# Shaping a minibinder against an ACT domain-containing protein

The starting design is a helical minibinder of 67 residues with no reliably predicted position on its target, an ACT domain-containing protein from unclassified Deltaproteobacteria. All structures and outcomes here come from computation, not from measurements of binding.

Target: MKRFALTAIGPDRPGIIAAVTKALFEHDCNIEDSSMTSIEDEFSIILIMSVPSGGDAARLEAGLRDIERSMGLSIHFKELGERAQEGPPGNYLITLHGADKAGIVYKTTELLARMEVNITDLETKVIGSPPVYLMLIEAYIPEDANISLLEEELSALERALGVTISIKPIEDAEVL

Starting design: QRRRRRLRRRLLSSFRRILQRLQNDYGIKSRFLDEFAEMADNSDEEDIEELLEFMIKIYRRFKRLRQ

Backbone model:
Amino acid sequence: MKRFALTAIGPDRPGIIAAVTKALFEHDCNIEDSSMTSIEDEFSIILIMSVPSGGDAARLEAGLRDIERSMGLSIHFKELGERAQEGPPGNYLITLHGADKAGIVYKTTELLARMEVNITDLETKVIGSPPVYLMLIEAYIPEDANISLLEEELSALERALGVTISIKPIEDAEVL
Amino acid sequence: QRRRRRLRRRLLSSFRRILQRLQNDYGIKSRFLDEFAEMADNSDEEDIEELLEFMIKIYRRFKRLRQ
């Protein structure tokens, strides 16, 4: 079994998922994982799939190119290497709020990258009049990381941006 | 206008309750909570509802279950 990633982006219209999955079904592909979203009438999806060892990936790609042309999509189809181990889930939550100013996301995420913190989810929202910027980051921070230094750097960022930042571990809860 | 005032009070009450749970259950700092409380106090009903949803998201993520 060879594994592939497929991404598709384009105008949101009926039948996109059906057309793509029909092509996959006709080539005996199994969808292992999928994620889709729609933003401002643009549809996007990512699929992880497996193709049988005797399968014709070139013919599948040609079929996907036909869908690309007929539905006005941009489709990228790429063979994956050996299965990489899935990254760890987030174990910290970082929140930020304050006046909306340029560079908040960039400066926050670059600090986290310098500290080798992996962002596992990021959400933003602007609320109110006058507007307040809200940001929620789920992150993975290794147990051997210097949390005290990260907290100092986040405090410096608070002062530089005039925002309030909180960082707290995500605790395991009992099974409901 | 009386209905809007009543709704606003209920929303603020719910909002303050979730802030209290964040402090009690997860030790979120008082300065952080005070800023959100002030924001809610200066907001209309629609904005308070959005703030409440955001705080509930934060609370739920702190309670996140692992299997």

## Helix 2 and the binder's C-terminal end

Step 1. What happens when F32I, in helix 2, is paired with Q67N, at the binder's tip? Neither old residue has dependable contacts.

Result: The rank is about the same and the placement stays uncertain, so neither change is kept.

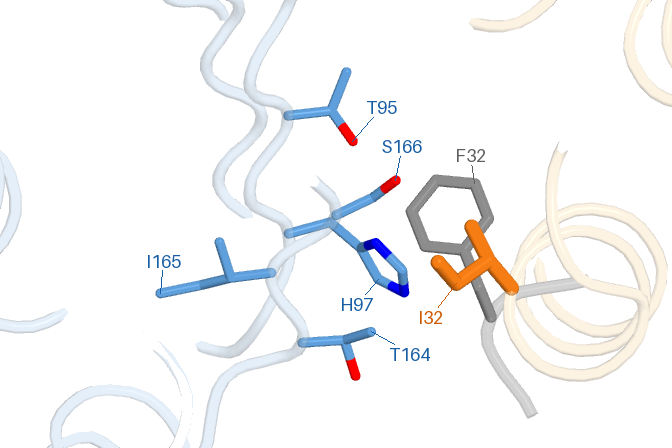
F32I near target Thr95, His97 and Thr164, with the old side chain gray, the new one orange and target residues blue, as in all close-ups. These views use one predicted model apiece and draw its polar contacts as dashes; a bond that most other predictions lack is treated as absent in the text.

Step 2. What does L65M do in the terminal loop, where the binder's Leu65 has no established partner?

Result: Predicted binding hardly moves. The binder remains unplaced, and leucine stays.

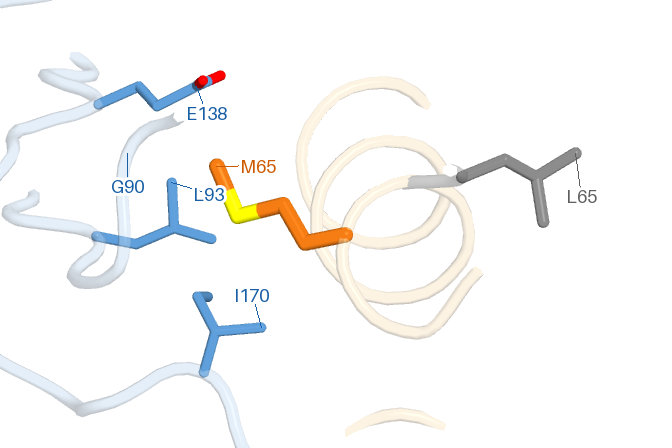
L65M near target Leu93, Glu138 and Ile170, with the old binder overlaid on the new pose.

Step 3. And F62L, which trims a helix 3 side chain whose contacts are also unknown?

Result: The design ranks higher and becomes the best design so far, now with a credible pose. Leu62 rests against target Leu93 and Lys168, and its backbone hydrogen-bonds to that of target Glu171. The smaller side chain probably lets this end of the helix settle against the target.

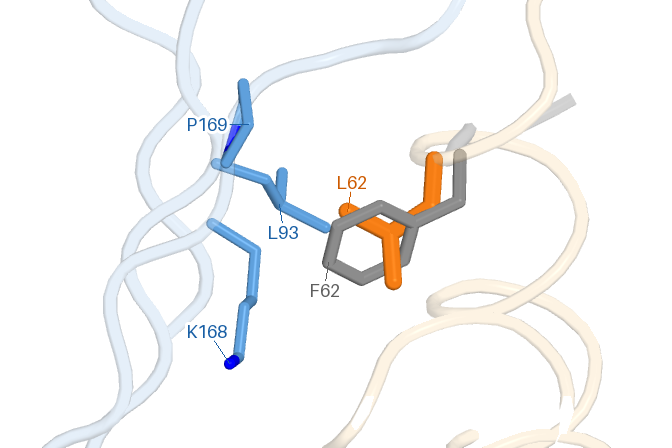
F62L beside target Leu93, Lys168 and Pro169.

## The target's strands and flanking loops

Step 4. How much does the ring of the binder's Phe36 matter? It lies against target His97 and Leu134, and F36A removes it from helix 2.

Result: The rank holds about level, and Phe36 stays. Alanine only grazes His97, but contacts appear elsewhere, including a salt bridge from binder Lys29 to target Glu158, which may compensate.

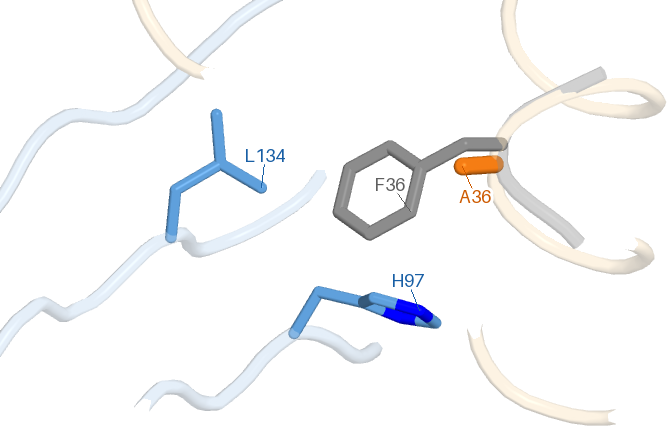
F36A beside target His97 and Leu134.

Step 5. What follows from Q20E in helix 1 together with S43Y in a binder loop? Neither old residue keeps in touch with the target.

Result: Predicted binding is stronger, and both changes carry forward. Tyr43 lies against target Gly128 and hydrogen-bonds to the backbone of Pro130, while Glu20 finds no lasting partner. Tyrosine's reach is the likelier explanation, though neither change is tried alone.

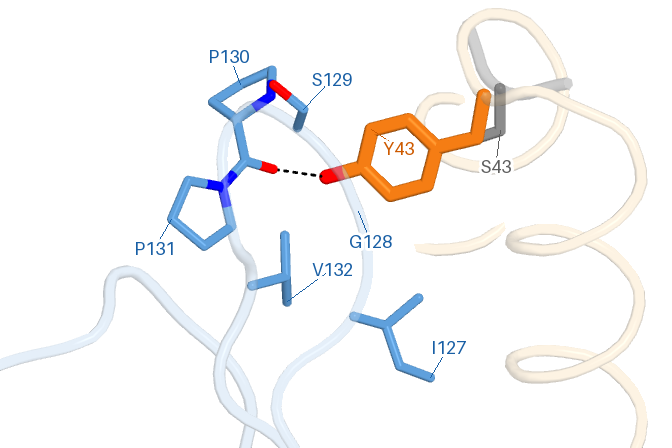
S43Y at the target segment from Ile127 to Val132.

Step 6. The binder's Arg61, in helix 3, touches target Leu93 and Leu136 and forms salt bridges with Asp121, Glu123 and Glu138. How does R61M fare?

Result: It ranks lower and is dropped. Methionine still meets both leucines and touches Glu138, but the salt bridges vanish. This acidic patch appears to need a positive charge as well as a long side chain.

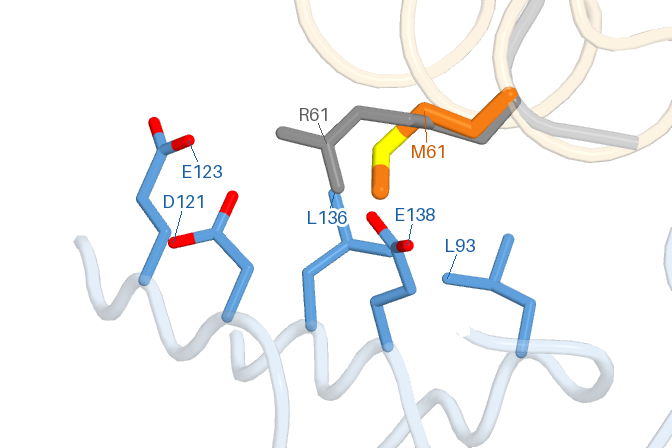
R61M among target Leu93, Asp121, Glu123, Leu136 and Glu138.

Step 7. What if F36I puts a branched side chain where the binder's ring meets target His97 and Leu134?

Result: There is little difference in rank, and the change is not kept. Isoleucine retains His97 and loses Leu134. Together with the alanine variant, this suggests a tolerant position.

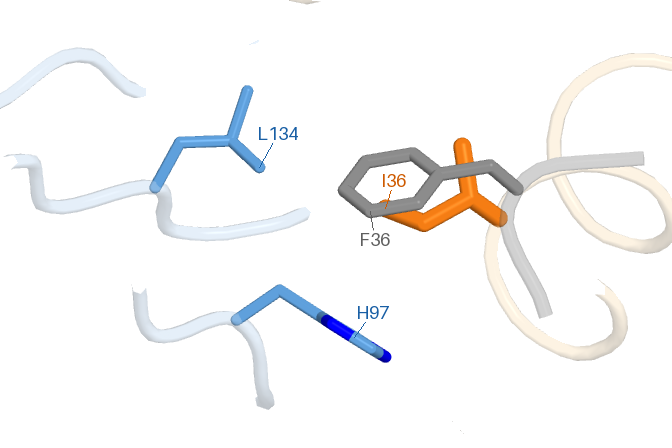
F36I next to target His97 and Leu134.

Step 8. In helix 1, the binder's Tyr26 touches target Glu171 and hydrogen-bonds through its backbone to Lys168. What comes of Y26L?

Result: Predicted binding is essentially unchanged, so tyrosine remains. Leucine merely brushes those two residues, but binder Lys63 gains a salt bridge to Glu171, perhaps offsetting the loss.

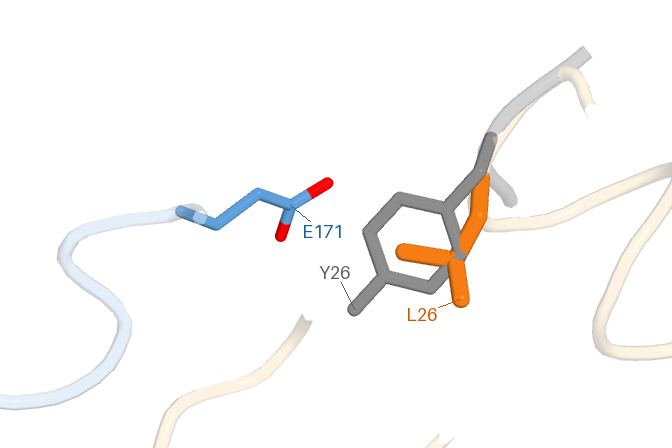
Y26L beside target Glu171.

## Helix 3 and the loop beyond it

Step 9. How do E50D and R61Q act together in helix 3? The binder's Glu50 lies against target Lys125 and Ile127, while Arg61 bridges the acidic patch.

Result: The design ranks far lower and is discarded. It no longer has a reliable pose. Losing arginine's charge is a plausible cause, but the shorter side chain at 50 may contribute.

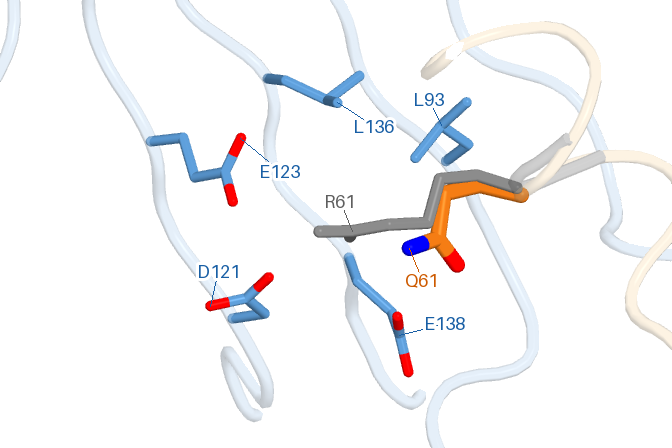
R61Q near target Asp121, Glu123 and Glu138.

Step 10. The binder's Arg64, in the terminal loop, forms a salt bridge with target Glu138, touches Ile170 and hydrogen-bonds to the backbones of Gly90, Glu171 and Ala173. What does R64I do?

Result: Predicted binding is much weaker, and arginine stays. Isoleucine keeps only Ile170, and binder Leu62 loses target Lys168. A side chain that branches next to the backbone may constrain this loop awkwardly.

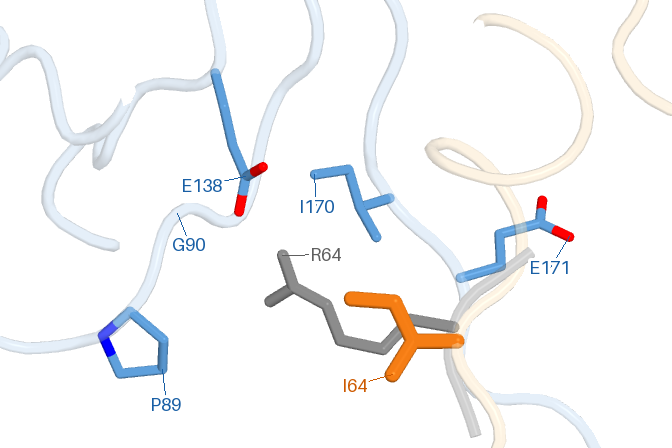
R64I among target Gly90, Glu138, Ile170 and Glu171.

Step 11. What about R64V, which sets a smaller branched residue in place of that same network of arginine contacts?

Result: This design ranks lower and is set aside. Valine scarcely reaches target Glu171, and binder Leu62 loses its backbone hydrogen bond to that residue. Again, the loop seems to accommodate branching poorly.

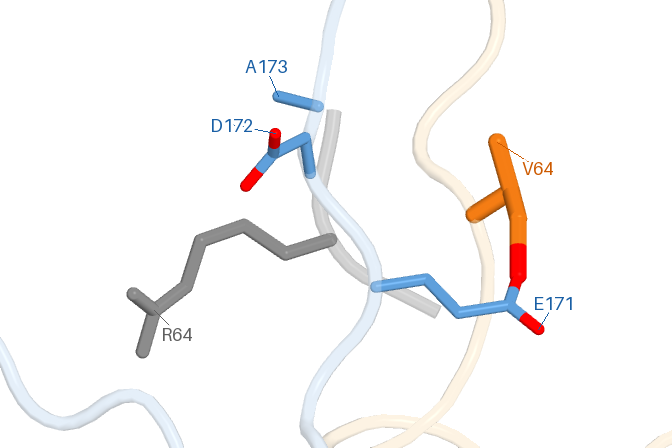
R64V near target Glu171, Asp172 and Ala173, with the old binder overlaid on the new pose.

Step 12. The binder's Phe32 covers target Thr95, His97 and the stretch from Thr164 to Ser166, while Arg61 holds its salt bridges. What happens with F32P and R61S together?

Result: Predicted binding weakens, and neither change is kept. Pro32 touches only Thr164, and Ser61 only Leu93. Proline may disturb helix 2 and serine cannot form salt bridges, but their effects cannot be separated here.

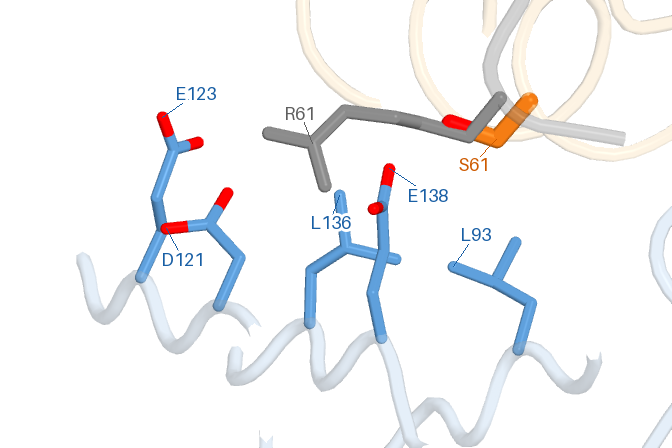
R61S facing target Leu93, Asp121, Glu123 and Glu138.

Step 13. How does the design respond to R61E, reversing the binder's charge opposite target Asp121, Glu123 and Glu138?

Result: It ranks far lower and is dropped. The placement becomes uncertain, probably because the acidic patch repels glutamate.

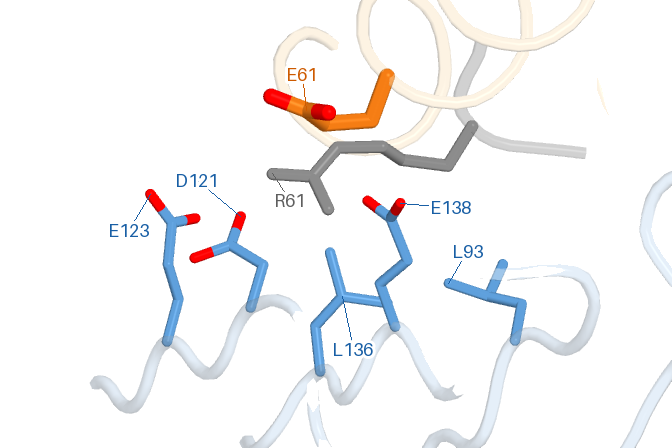
R61E facing target Asp121, Glu123 and Glu138.

Step 14. The binder's Phe54, midway along helix 3, rests on target Leu134 and Leu136. What is the effect of adding a hydroxyl with F54Y?

Result: The design ranks higher and is now the best design so far. Tyr54 keeps both leucines and hydrogen-bonds to the backbone of target Met135. That bond probably outweighs the packing lost elsewhere, such as binder Phe32 against target Ile165.

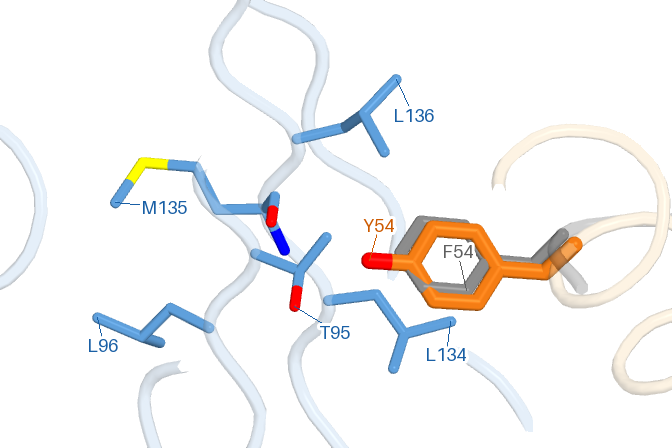
F54Y beside target Leu134, Met135 and Leu136.

Step 15. With the binder's Tyr54 spanning those leucines and bonded to target Met135, what does Y54V bring?

Result: Predicted binding is weaker, so tyrosine stays. Valine touches only Leu134. It appears too short to cover both leucines, and it has no hydroxyl to offer the backbone.

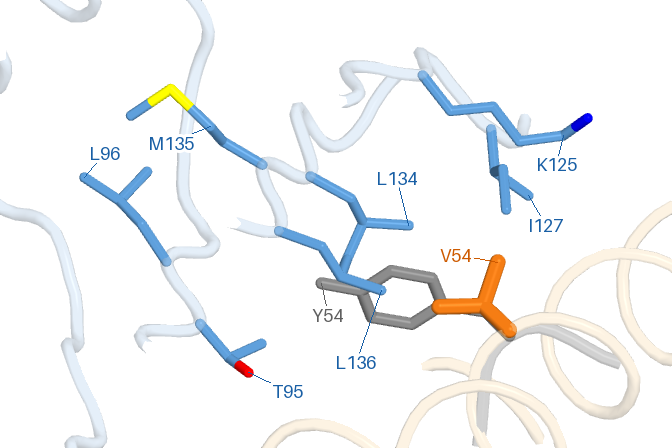
Y54V near target Leu134, Met135 and Leu136.

Step 16. The binder's Glu50 now touches just target Ile127. How does a larger side chain, E50Y, perform?

Result: It ranks lower and is not kept. Tyrosine reaches target Lys125, Ile127 and Leu134, but binder Tyr43 loses target Val132 and binder Asp47 loses target Gly128. The ring may gain its contacts by displacing its neighbours.

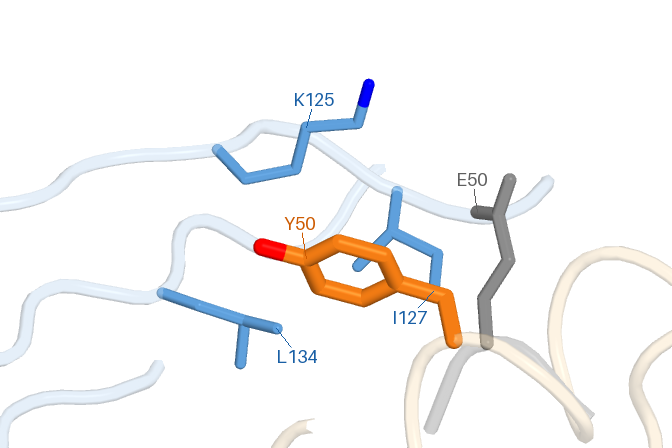
E50Y beside target Lys125, Ile127 and Leu134.

Step 17. What happens when R64G removes the side chain from a binder residue that engages target Gly90, Glu138, Ile170, Glu171 and Ala173?

Result: Predicted binding is stronger, and the change is kept. Glycine only skims Ile170 and Glu171, while binder Tyr26 gains a hydrogen bond to Glu171. Contacts alone explain this poorly. Glycine may give the loop a freedom that isoleucine and valine deny it, so arginine's salt bridge need not be essential.

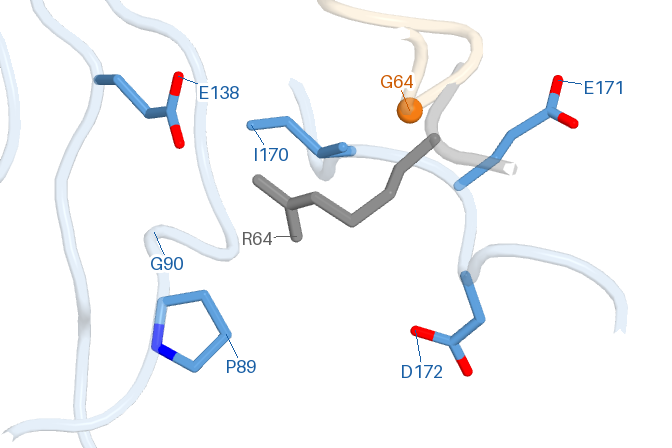
R64G near target Gly90, Glu138, Ile170 and Glu171.

## What the target asks of a binder

The best design overall carries Q20E, S43Y, F54Y, F62L and R64G. It ranks far higher than the start, and its interface is predicted with confidence.

Final design: QRRRRRLRRRLLSSFRRILERLQNDYGIKSRFLDEFAEMADNYDEEDIEELLEYMIKIYRRLKGLRQ

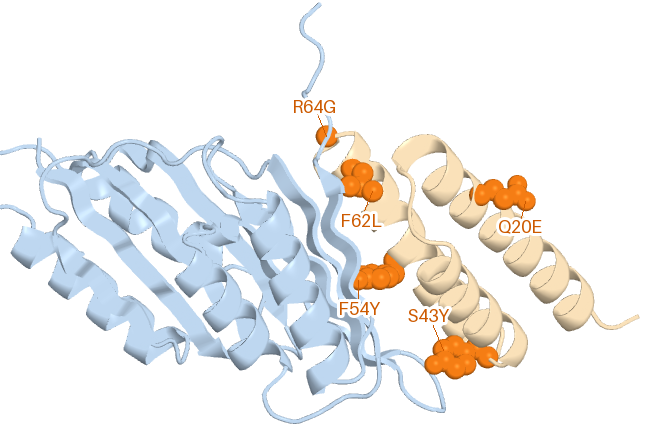
The final complex, with the target pale blue, the binder pale orange and side chains that differ from the start as orange spheres.

The predictions favor a binder whose helix 3 lies across the target's strands. Position 61 calls for arginine, long and positive, against target Asp121, Glu123 and Glu138. Position 54 suits tyrosine, which covers target Leu134 and Leu136 and bonds to the backbone of Met135. Position 62 prefers leucine to phenylalanine beside target Leu93 and Lys168.

At the edges, the predictions favor glycine at binder position 64 and, less certainly because it arrives with Glu20, tyrosine at 43 against the target loop around Gly128. Binder Phe32 supplies packing near target His97, while positions 26 and 36 tolerate the replacements tried.

The choices to avoid, on these predictions, are a neutral or acidic residue at 61, isoleucine or valine at 64, valine at 54, and tyrosine at 50, where extra contacts come with weaker predicted binding.